A Nanobody against an RsmG-Family Methyltransferase: Residues at the Interface

The target is an RsmG family class I SAM-dependent methyltransferase from Mycoplasmopsis cynos, and the sequence shown may be one domain of it.

Target sequence: MEKYSKKYELQRLCNENNWDFSLFQKYFDLIEEKNKVMNLTGFSGERLWEEGIFESLIFMLKITENQENKIILDIGAGAGFPSIPYALTRPRNKLVIYEPIQKRVNFLNLVVMNLI

The binder is a nanobody, and residues in both chains are numbered sequentially as shown.

Starting nanobody sequence: QVQLVESGGGSVQAGGSLRLSCAASGKGPVIFAMGWFRQAPGKEREGVAALEGLFGSTYYADSVKGRFTVSLDNAKNTVYLQMNSLKPEDTALYYCAAGIASVYLGDDPDDYDYWGQGTQVTVSA

Modelled complex:
């Protein structure tokens, strides 16, 4: 049962696809830290890995299957689901992200400009 | 909309230093990249330095490598250009630019969506 964690499965996907798992870990850590002082998501811990990050990534990979050089507009991204997990895979599609709540835009700008 | 305001320009003697700032404000899309461009009288606008955040990529024009450094102060939502060892040929109007798509390479002005009004840098011999 422990070997089926979605964090572990994401690590395997990163190895198979040459994605940098450390970026996903930093994103998780930023959500957990900022969620203490703002209401970014109802997910935490294992649910954040599974229902926030992993499911977002799988959803985006499915809807972009056989798509490249497209522009994907994400309106109301909140904590960055589903678009940020996908962006961390260096996709061939471009993302433009709008969020109406300024505190969440500030969080997303923090993610995009500080993961490294 | 996103508003970009440059500051820190001025006049300095060759060999001197200046630090440009670009404060981003307003409501708008997530910003994936920030860049600095410059335009001298009678010349085309050229890319100087840029920072792309997701993967930590930076761009510097060959003419400024080792002398200029782009950096981010995330606490103040401000991007800086530290300009050292300034030369008369660095004299130009310097612009801050922001890109809202997740892939930017840094030196193409067509890849940037928001622009500041510019700040003048003048380097005397």
């Amino acid at each position: 049962m422990e070997k089926y964690s979605k964090k572990y499965e994401l690590q395997r996907l990163c190895n198979e696809n040459n994605w940098d798992f450390s970026l996903f870990q930093k994103y998780f850590d930023l959500i957990e830290e900022k969620n203490k002082v703002m209401n970014l998501t109802g997910f935490s811990g294992e649910r954040l890995w599974e229902e926030g990050i992993f499911e977002s990534l799988i959803f985006m990979l499915k809807i972009t299957e056989n798509q490249e050089n497209k522009i994907i507009l994400d309106i109301g991204a909140g904590a960055g689901f589903p678009s940020i997990p996908y962006a961390l895979t260096r996709p061939r599609n471009k993302l433009v992200i709008y969020e109406p709540i300024q505190k969440r835009v500030n969080f997303l700008n923090l993610v995009v400009m500080n993961l490294i | 909309q996103v508003q970009l305001v440059e500051s820190g320009g001025g006049s300095v003697q060759a060999g001197g230093s200046l630090r440009l700032s670009c404060a981003a404000s307003g409501k708008g899309p997530v910003i994936f990249a920030m860049g600095w461009f410059r335009q001298a009288p009678g010349k085309e606008r050229e890319g100087v330095a840029a920072l792309e955040g997701l993967f930590g990529s930076t761009y510097y024009a060959d003419s400024v490598k080792g002398r200029f450094t782009v950096s981010l102060d995330n606490a103040k939502n401000t991007v800086y250009l530290q300009m050292n060892s300034l030369k008369p040929e660095d004299t130009a109007l310097y612009y801050c630019a922001a890109g809202i798509a997740s892939v930017y390479l840094g030196d193409d002005p067509d890849d940037y969506d928001y622009w500041g009004q510019g700040t003048q840098v003048t380097v005397s011999a």

Everything below is computed: a model predicts the structures and judges each mutation from them, and no assay has tested any of it.

The first design carries S102→N, in the third binding loop (CDR3) of the nanobody. In the parent, S102 lies against L95, on a strand of the target, and pairs with it backbone to backbone, while its side chain adds a hydrogen bond to the L95 backbone. Per the model, binding after S102→N, relative to the parent, moves neither clearly up nor clearly down, and the parent stays. N102 keeps both hydrogen bonds and also touches target K94. Asparagine is polar and still fairly small, which probably lets it stand in for serine.

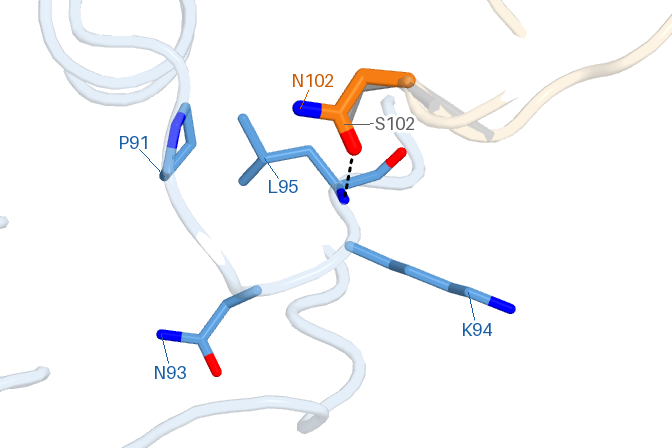
S102→N in close-up, with the old side chain gray, the new one orange, and target residues P91, N93, K94 and L95 blue. Throughout, dashed lines are the polar contacts of just the one model drawn; the text goes by what most predictions agree on, which may be fewer bonds.

The next design has V30→D, in CDR1. V30 shares a backbone-backbone hydrogen bond with target I97, and its side chain sits among I97, L108 and V112, where a strand and a helix of the target offer nonpolar surface. Following V30→D, predicted binding to the target is greatly reduced, and the parent is kept. The model finds no binding pose it can trust, so there are no new contacts to read. A likely reason is that aspartate brings a negative charge into nonpolar surroundings.

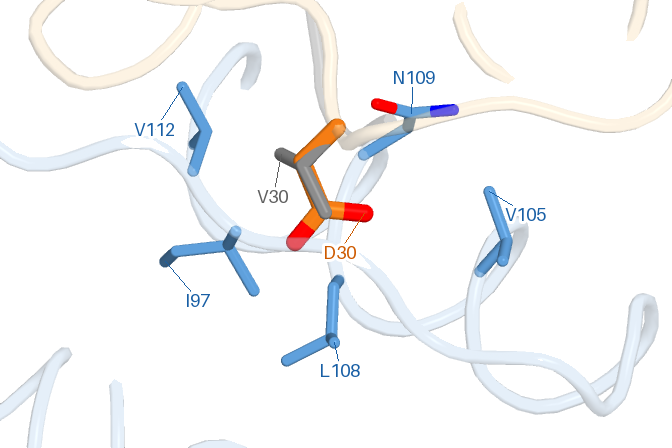
V30→D laid onto the parent's pose, near target residues I97, V105, L108, N109 and V112.

Here V30→F is examined, at the same CDR1 valine with the same three nonpolar neighbors on the target. Predicted binding is greatly diminished by it, and the parent remains in place. Again the model settles on no reliable pose. Phenylalanine is nonpolar, so charge cannot be the trouble here; its much larger side chain may simply not fit the space that valine fills.

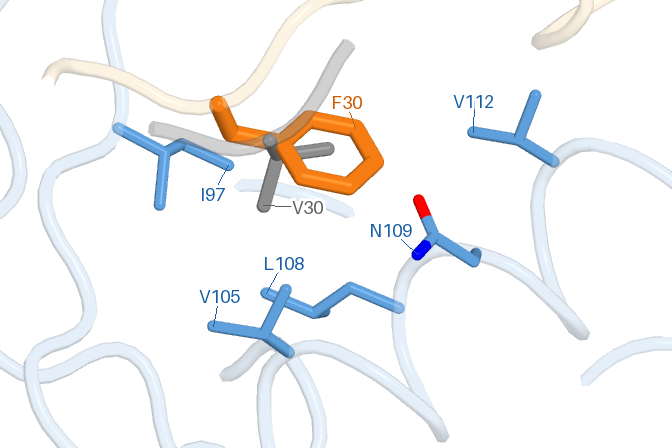
V30→F in close-up, near target residues I97, V105, L108, N109 and V112.

One position along CDR1, the mutation is I31→F. I31 uses its backbone to hydrogen-bond with N109, on a target helix. As long as I31→F is included, the binder is predicted to underperform the parent, which is therefore retained. F31 keeps the hydrogen bond, and two other nanobody residues even gain contacts: V30 with target N109, and M34 with target M113. The listed contacts thus do not explain the loss. The greater bulk of phenylalanine may be less well accommodated, but that is only a guess.

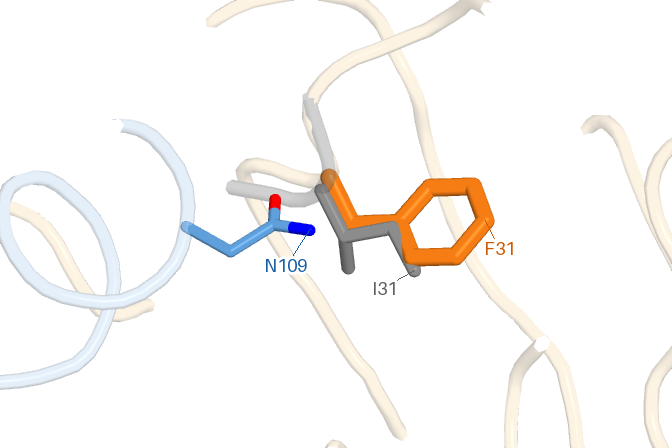
I31→F in close-up, beside target residue N109.

Also in CDR1, P29→F replaces a proline that rests on Y98, a tyrosine on a target strand. Incorporating P29→F is predicted to boost affinity, and this design becomes the new parent. F29 reaches V96 as well as Y98, and the neighboring G28 of the nanobody gains a backbone-backbone hydrogen bond with target E99. The broad aromatic ring probably covers more of this nonpolar and aromatic surface than proline's small ring does.

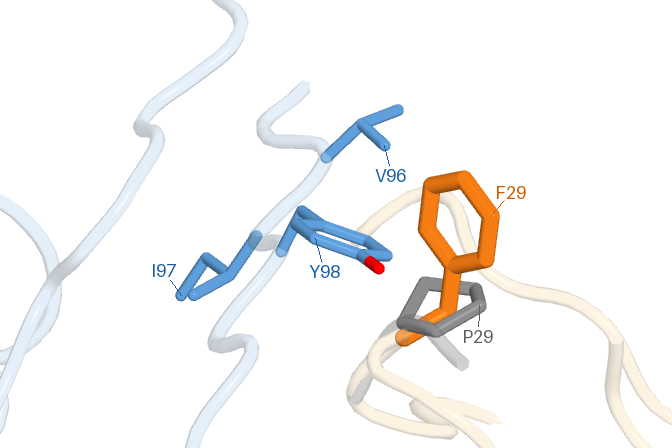
P29→F in close-up, over target residues V96, I97 and Y98.

With F29 in the parent, S102→E returns to the CDR3 serine that is held to target L95 by a backbone pair and a side-chain hydrogen bond. The S102→E variant is a drop; it is predicted to bind the target far worse, and the parent is unchanged. E102 keeps the backbone pair but loses both the side-chain hydrogen bond and the contact against L95. Glutamate is longer than serine and negatively charged, and either property could make it a poor replacement.

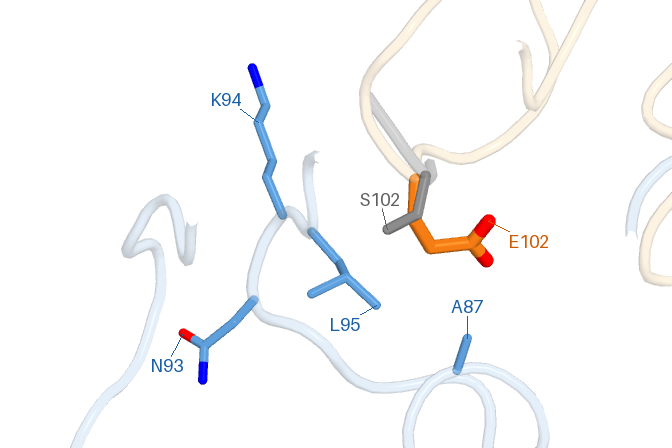
S102→E in close-up, near target residues A87, N93, K94 and L95.

The same serine is replaced again in S102→P, so the same two hydrogen bonds to target L95 are at stake. Per the model, binding after S102→P, relative to the parent, moves downward, and the parent stays. P102 makes only slight contact with L95, and both hydrogen bonds are gone. Proline has neither a backbone N–H nor a polar side chain, which probably explains much of the loss.

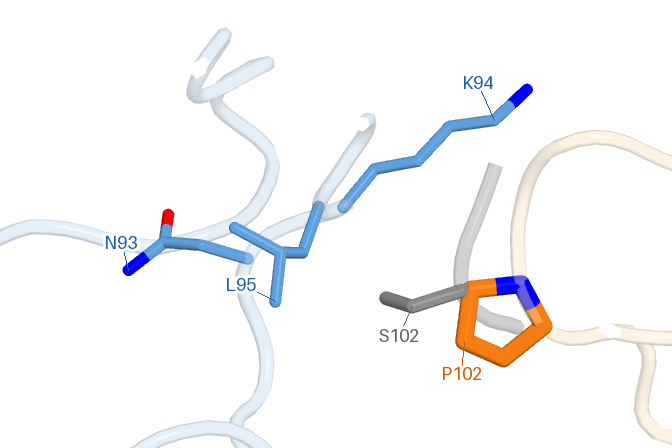
S102→P in close-up, near target residues N93, K94 and L95.

Two CDR2 mutations come together in the next design, L51→M and L54→F. L51 has only a light contact with target M113. L54 lies against A87 and V112, on two target helices, and pairs backbone to backbone with V112. Following L51→M and L54→F, predicted binding to the target is reduced, and the parent is kept. M51 has no lasting contact, while F54 keeps the backbone pair and spreads over I84, A87, L88, V112 and L115. More contact does not bring better predicted binding here, and the contacts do not show why. Nor can the loss be assigned to either mutation.

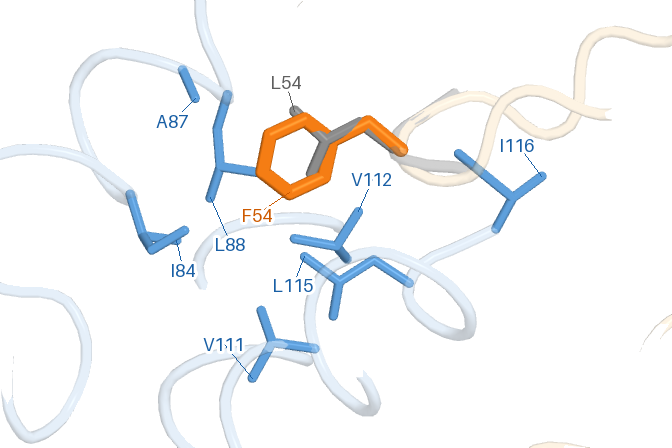
L54→F in close-up, among target residues I84, A87, L88, V111, V112, L115 and I116.

Here V30→T is examined, again at the CDR1 valine set among target I97, L108 and V112. Predicted binding to the target is greatly diminished by it, and the parent remains. No dependable pose emerges. Threonine is close to valine in size, so bulk is an unlikely cause; its polar hydroxyl group is the more probable problem in this nonpolar setting.

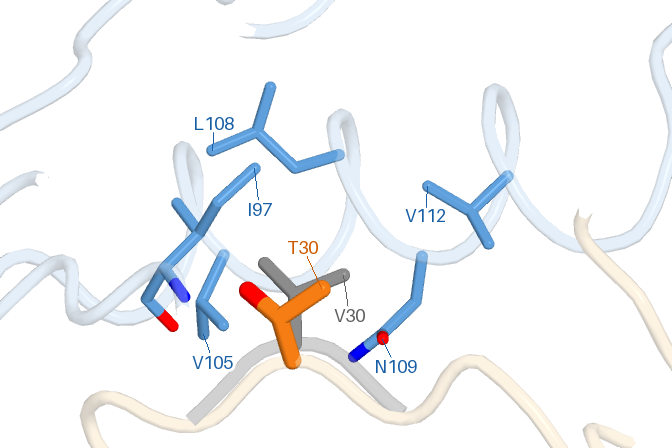
V30→T laid onto the parent's pose, near target residues I97, V105, L108, N109 and V112.

At the start of CDR1, G26→R changes a glycine whose backbone hydrogen-bonds with target Q102, on a helix. As long as G26→R is included, the binder is predicted to track the parent closely, so the parent is not replaced. R26 gives up that hydrogen bond and has only light contact with target Q102 and N106. The long, charged side chain finds no strong partner, and the lost hydrogen bond seems to matter little to the prediction.

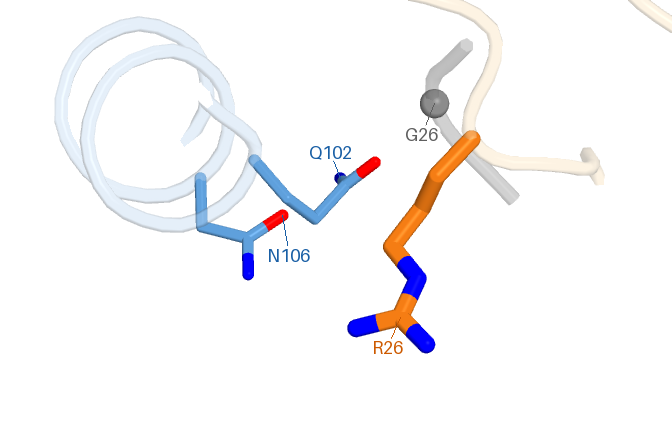
G26→R in close-up, near target residues Q102 and N106.

S102→D puts a shorter acid at the CDR3 position that pairs with target L95. Incorporating S102→D is predicted to reduce affinity, and the parent is retained. D102 keeps the backbone pair, the side-chain hydrogen bond and the contact against L95, so the listed contacts do not account for the loss. Since asparagine, similar in size but neutral, is tolerated here, the negative charge is the likelier fault.

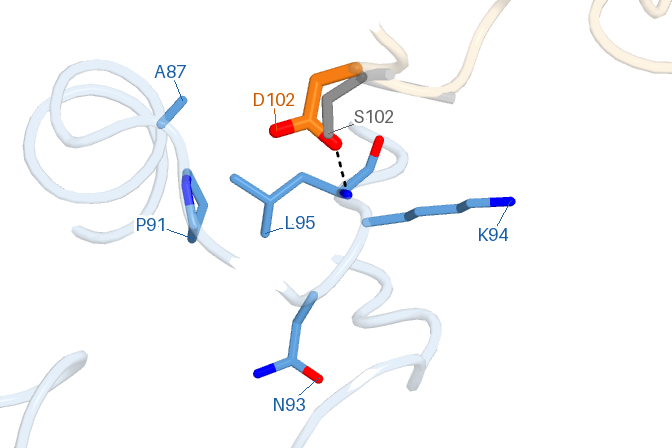
S102→D in close-up, near target residues A87, P91, N93, K94 and L95.

Next to it in CDR3, V103→G removes a side chain that lies against target K94, on the same strand as L95. The V103→G variant is a keeper; it is predicted to bind the target better, and it becomes the new parent. G103 hardly meets K94, but the neighboring Y104 of the nanobody now rests on that lysine, and I31 gains contact with target M113. With no side chain at 103, Y104 may have freer access to K94.

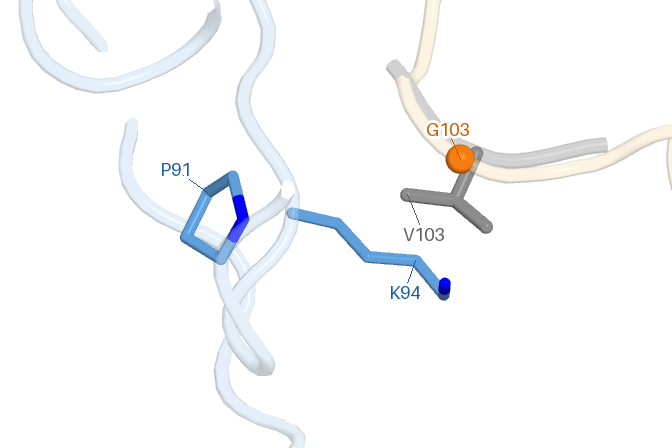
V103→G in close-up, near target residues P91 and K94.

In this new parent, S102→T is made at the serine that still holds target L95 by its backbone pair and side-chain hydrogen bond. Per the model, binding after S102→T, relative to the parent, moves neither clearly up nor clearly down, and the parent stays. T102 keeps both hydrogen bonds. Elsewhere V30 loses its contact with target V112, and I31 its contact with M113. Threonine has a hydroxyl group like serine's, which probably explains why it is tolerated.

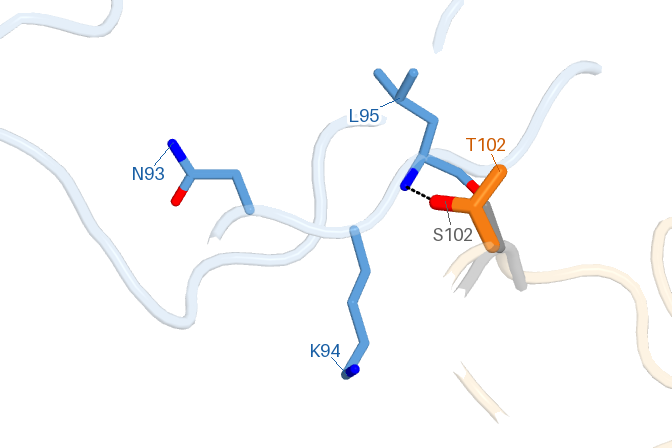
S102→T in close-up, near target residues N93, K94 and L95.

The next design combines F29→L in CDR1 with F55→R in CDR2. F29 covers target V96 and Y98, while F55 lies against L23, L88 and R90. Following F29→L and F55→R, predicted binding to the target is reduced, and the parent is kept. L29 keeps Y98 but loses V96; R55 keeps only R90, a residue of like charge. I31 and I100 of the nanobody also lose their contacts with target M113 and V96, while N74 gains one with L110. A smaller side chain at 29 and repulsion at 55 could each contribute, but the pair does not separate them.

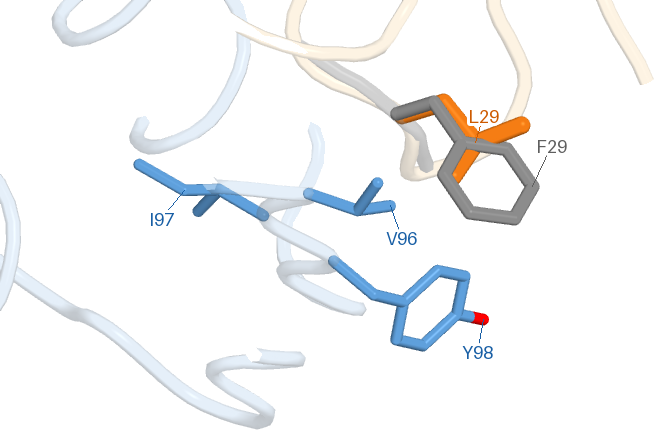
F29→L in close-up, near target residues V96, I97 and Y98.

G53→F, in CDR2, is joined by S102→T in CDR3. G53 only grazes target V112, M113 and I116; S102 has its usual two hydrogen bonds to L95. Here G53→F with S102→T is examined together, and predicted binding to the target is enhanced by the pair, which becomes the new parent. F53 lies firmly against V112 and M113, N74 and N77 of the nanobody also reach M113, and T102 keeps both hydrogen bonds. In exchange, I31 loses M113 and L54 loses its backbone pair with V112. Because S102→T alone made no clear difference in the same parent, the gain probably depends on G53→F, whose large nonpolar ring suits this surface, though G53→F is not tested alone.

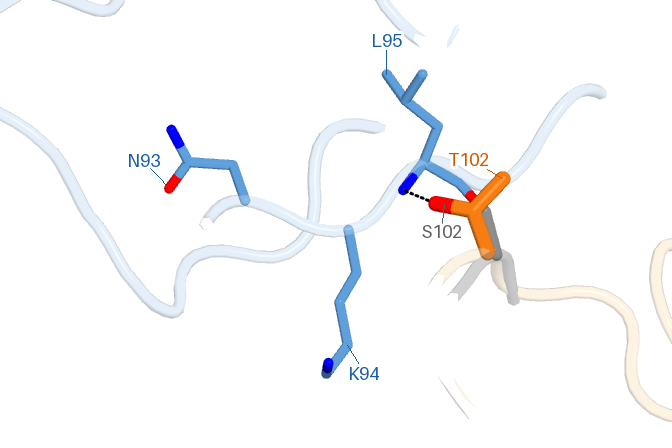
S102→T in close-up, near target residues N93, K94 and L95.

G28→H, in CDR1, replaces a glycine that pairs backbone to backbone with target E99, in a loop. As long as G28→H is included, the binder is predicted to track the parent closely, and the parent is unchanged. H28 keeps that pair, adds a side-chain hydrogen bond to the E99 backbone and touches Y98 and P100; the backbone of F29 also gains a hydrogen bond to target N109. Why these additions bring no clear gain is not evident from the contacts.

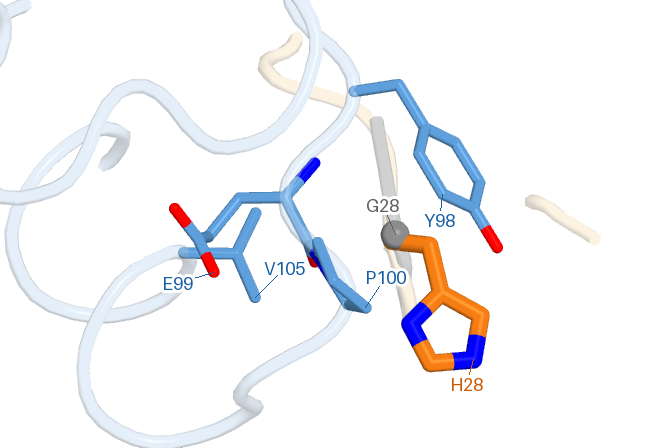
G28→H in close-up, near target residues Y98, E99, P100 and V105.

At the same glycine, with the same backbone pair to target E99, the mutation is G28→N. Incorporating G28→N is predicted not to alter affinity appreciably, and the parent stays. N28 keeps the pair, touches Y98, and its side chain hydrogen-bonds to the backbones of E99 and P100. F29 again gains its backbone hydrogen bond to N109. As with histidine, the extra polar contacts do not translate into a clear predicted gain.

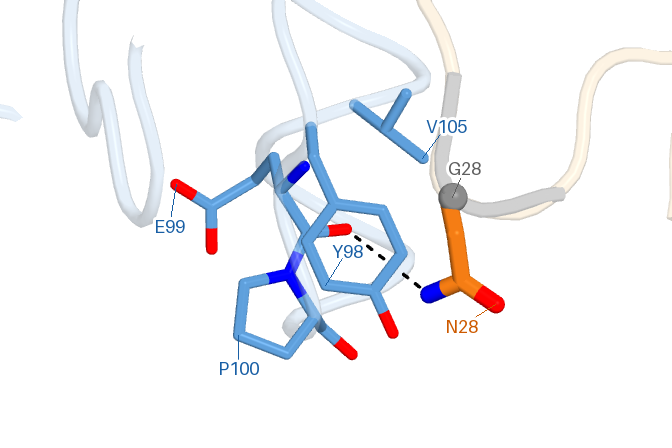
G28→N in close-up, near target residues Y98, E99, P100 and V105.

The best design overall therefore carries P29→F, G53→F, S102→T and V103→G, and it is predicted to bind far better than the starting nanobody.

Final nanobody sequence: QVQLVESGGGSVQAGGSLRLSCAASGKGFVIFAMGWFRQAPGKEREGVAALEFLFGSTYYADSVKGRFTVSLDNAKNTVYLQMNSLKPEDTALYYCAAGIATGYLGDDPDDYDYWGQGTQVTVSA

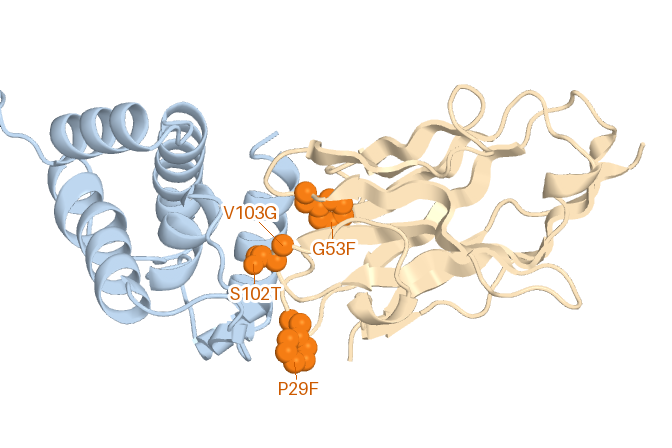
The whole final complex, with the target pale blue, the nanobody pale orange, and the side chains that differ from the start shown as orange spheres.

What the predictions favor is a nanobody that covers the target's nonpolar strand and helix surface while keeping its backbone pairs with the strand. Position 30 is the strictest: it wants valine, small and nonpolar, beside target I97, L108 and V112, and charge, added bulk and added polarity all fail there. Position 29 favors phenylalanine over proline against V96 and Y98; leucine looks weaker, but it was tried only alongside F55→R. At 31, isoleucine is preferred to phenylalanine.

Position 102 needs a small, neutral, polar side chain that can hydrogen-bond to the backbone of target L95. Serine, asparagine and threonine are about equal, while proline and the acids are best avoided. Glycine is favored over valine at 103, where Y104 can then meet K94. At 53, phenylalanine against V112 and M113 is probably helpful, though its gain came together with S102→T. Leucine at 54 and phenylalanine at 55 are sensible to keep, but the evidence against their replacements comes from paired mutations. Positions 26 and 28 are tolerant, and the polar contacts added at 28 bring no clear benefit. Across the interface, the number of contacts alone is a poor guide: what counts is whether a side chain's size, charge and polarity suit the spot it occupies.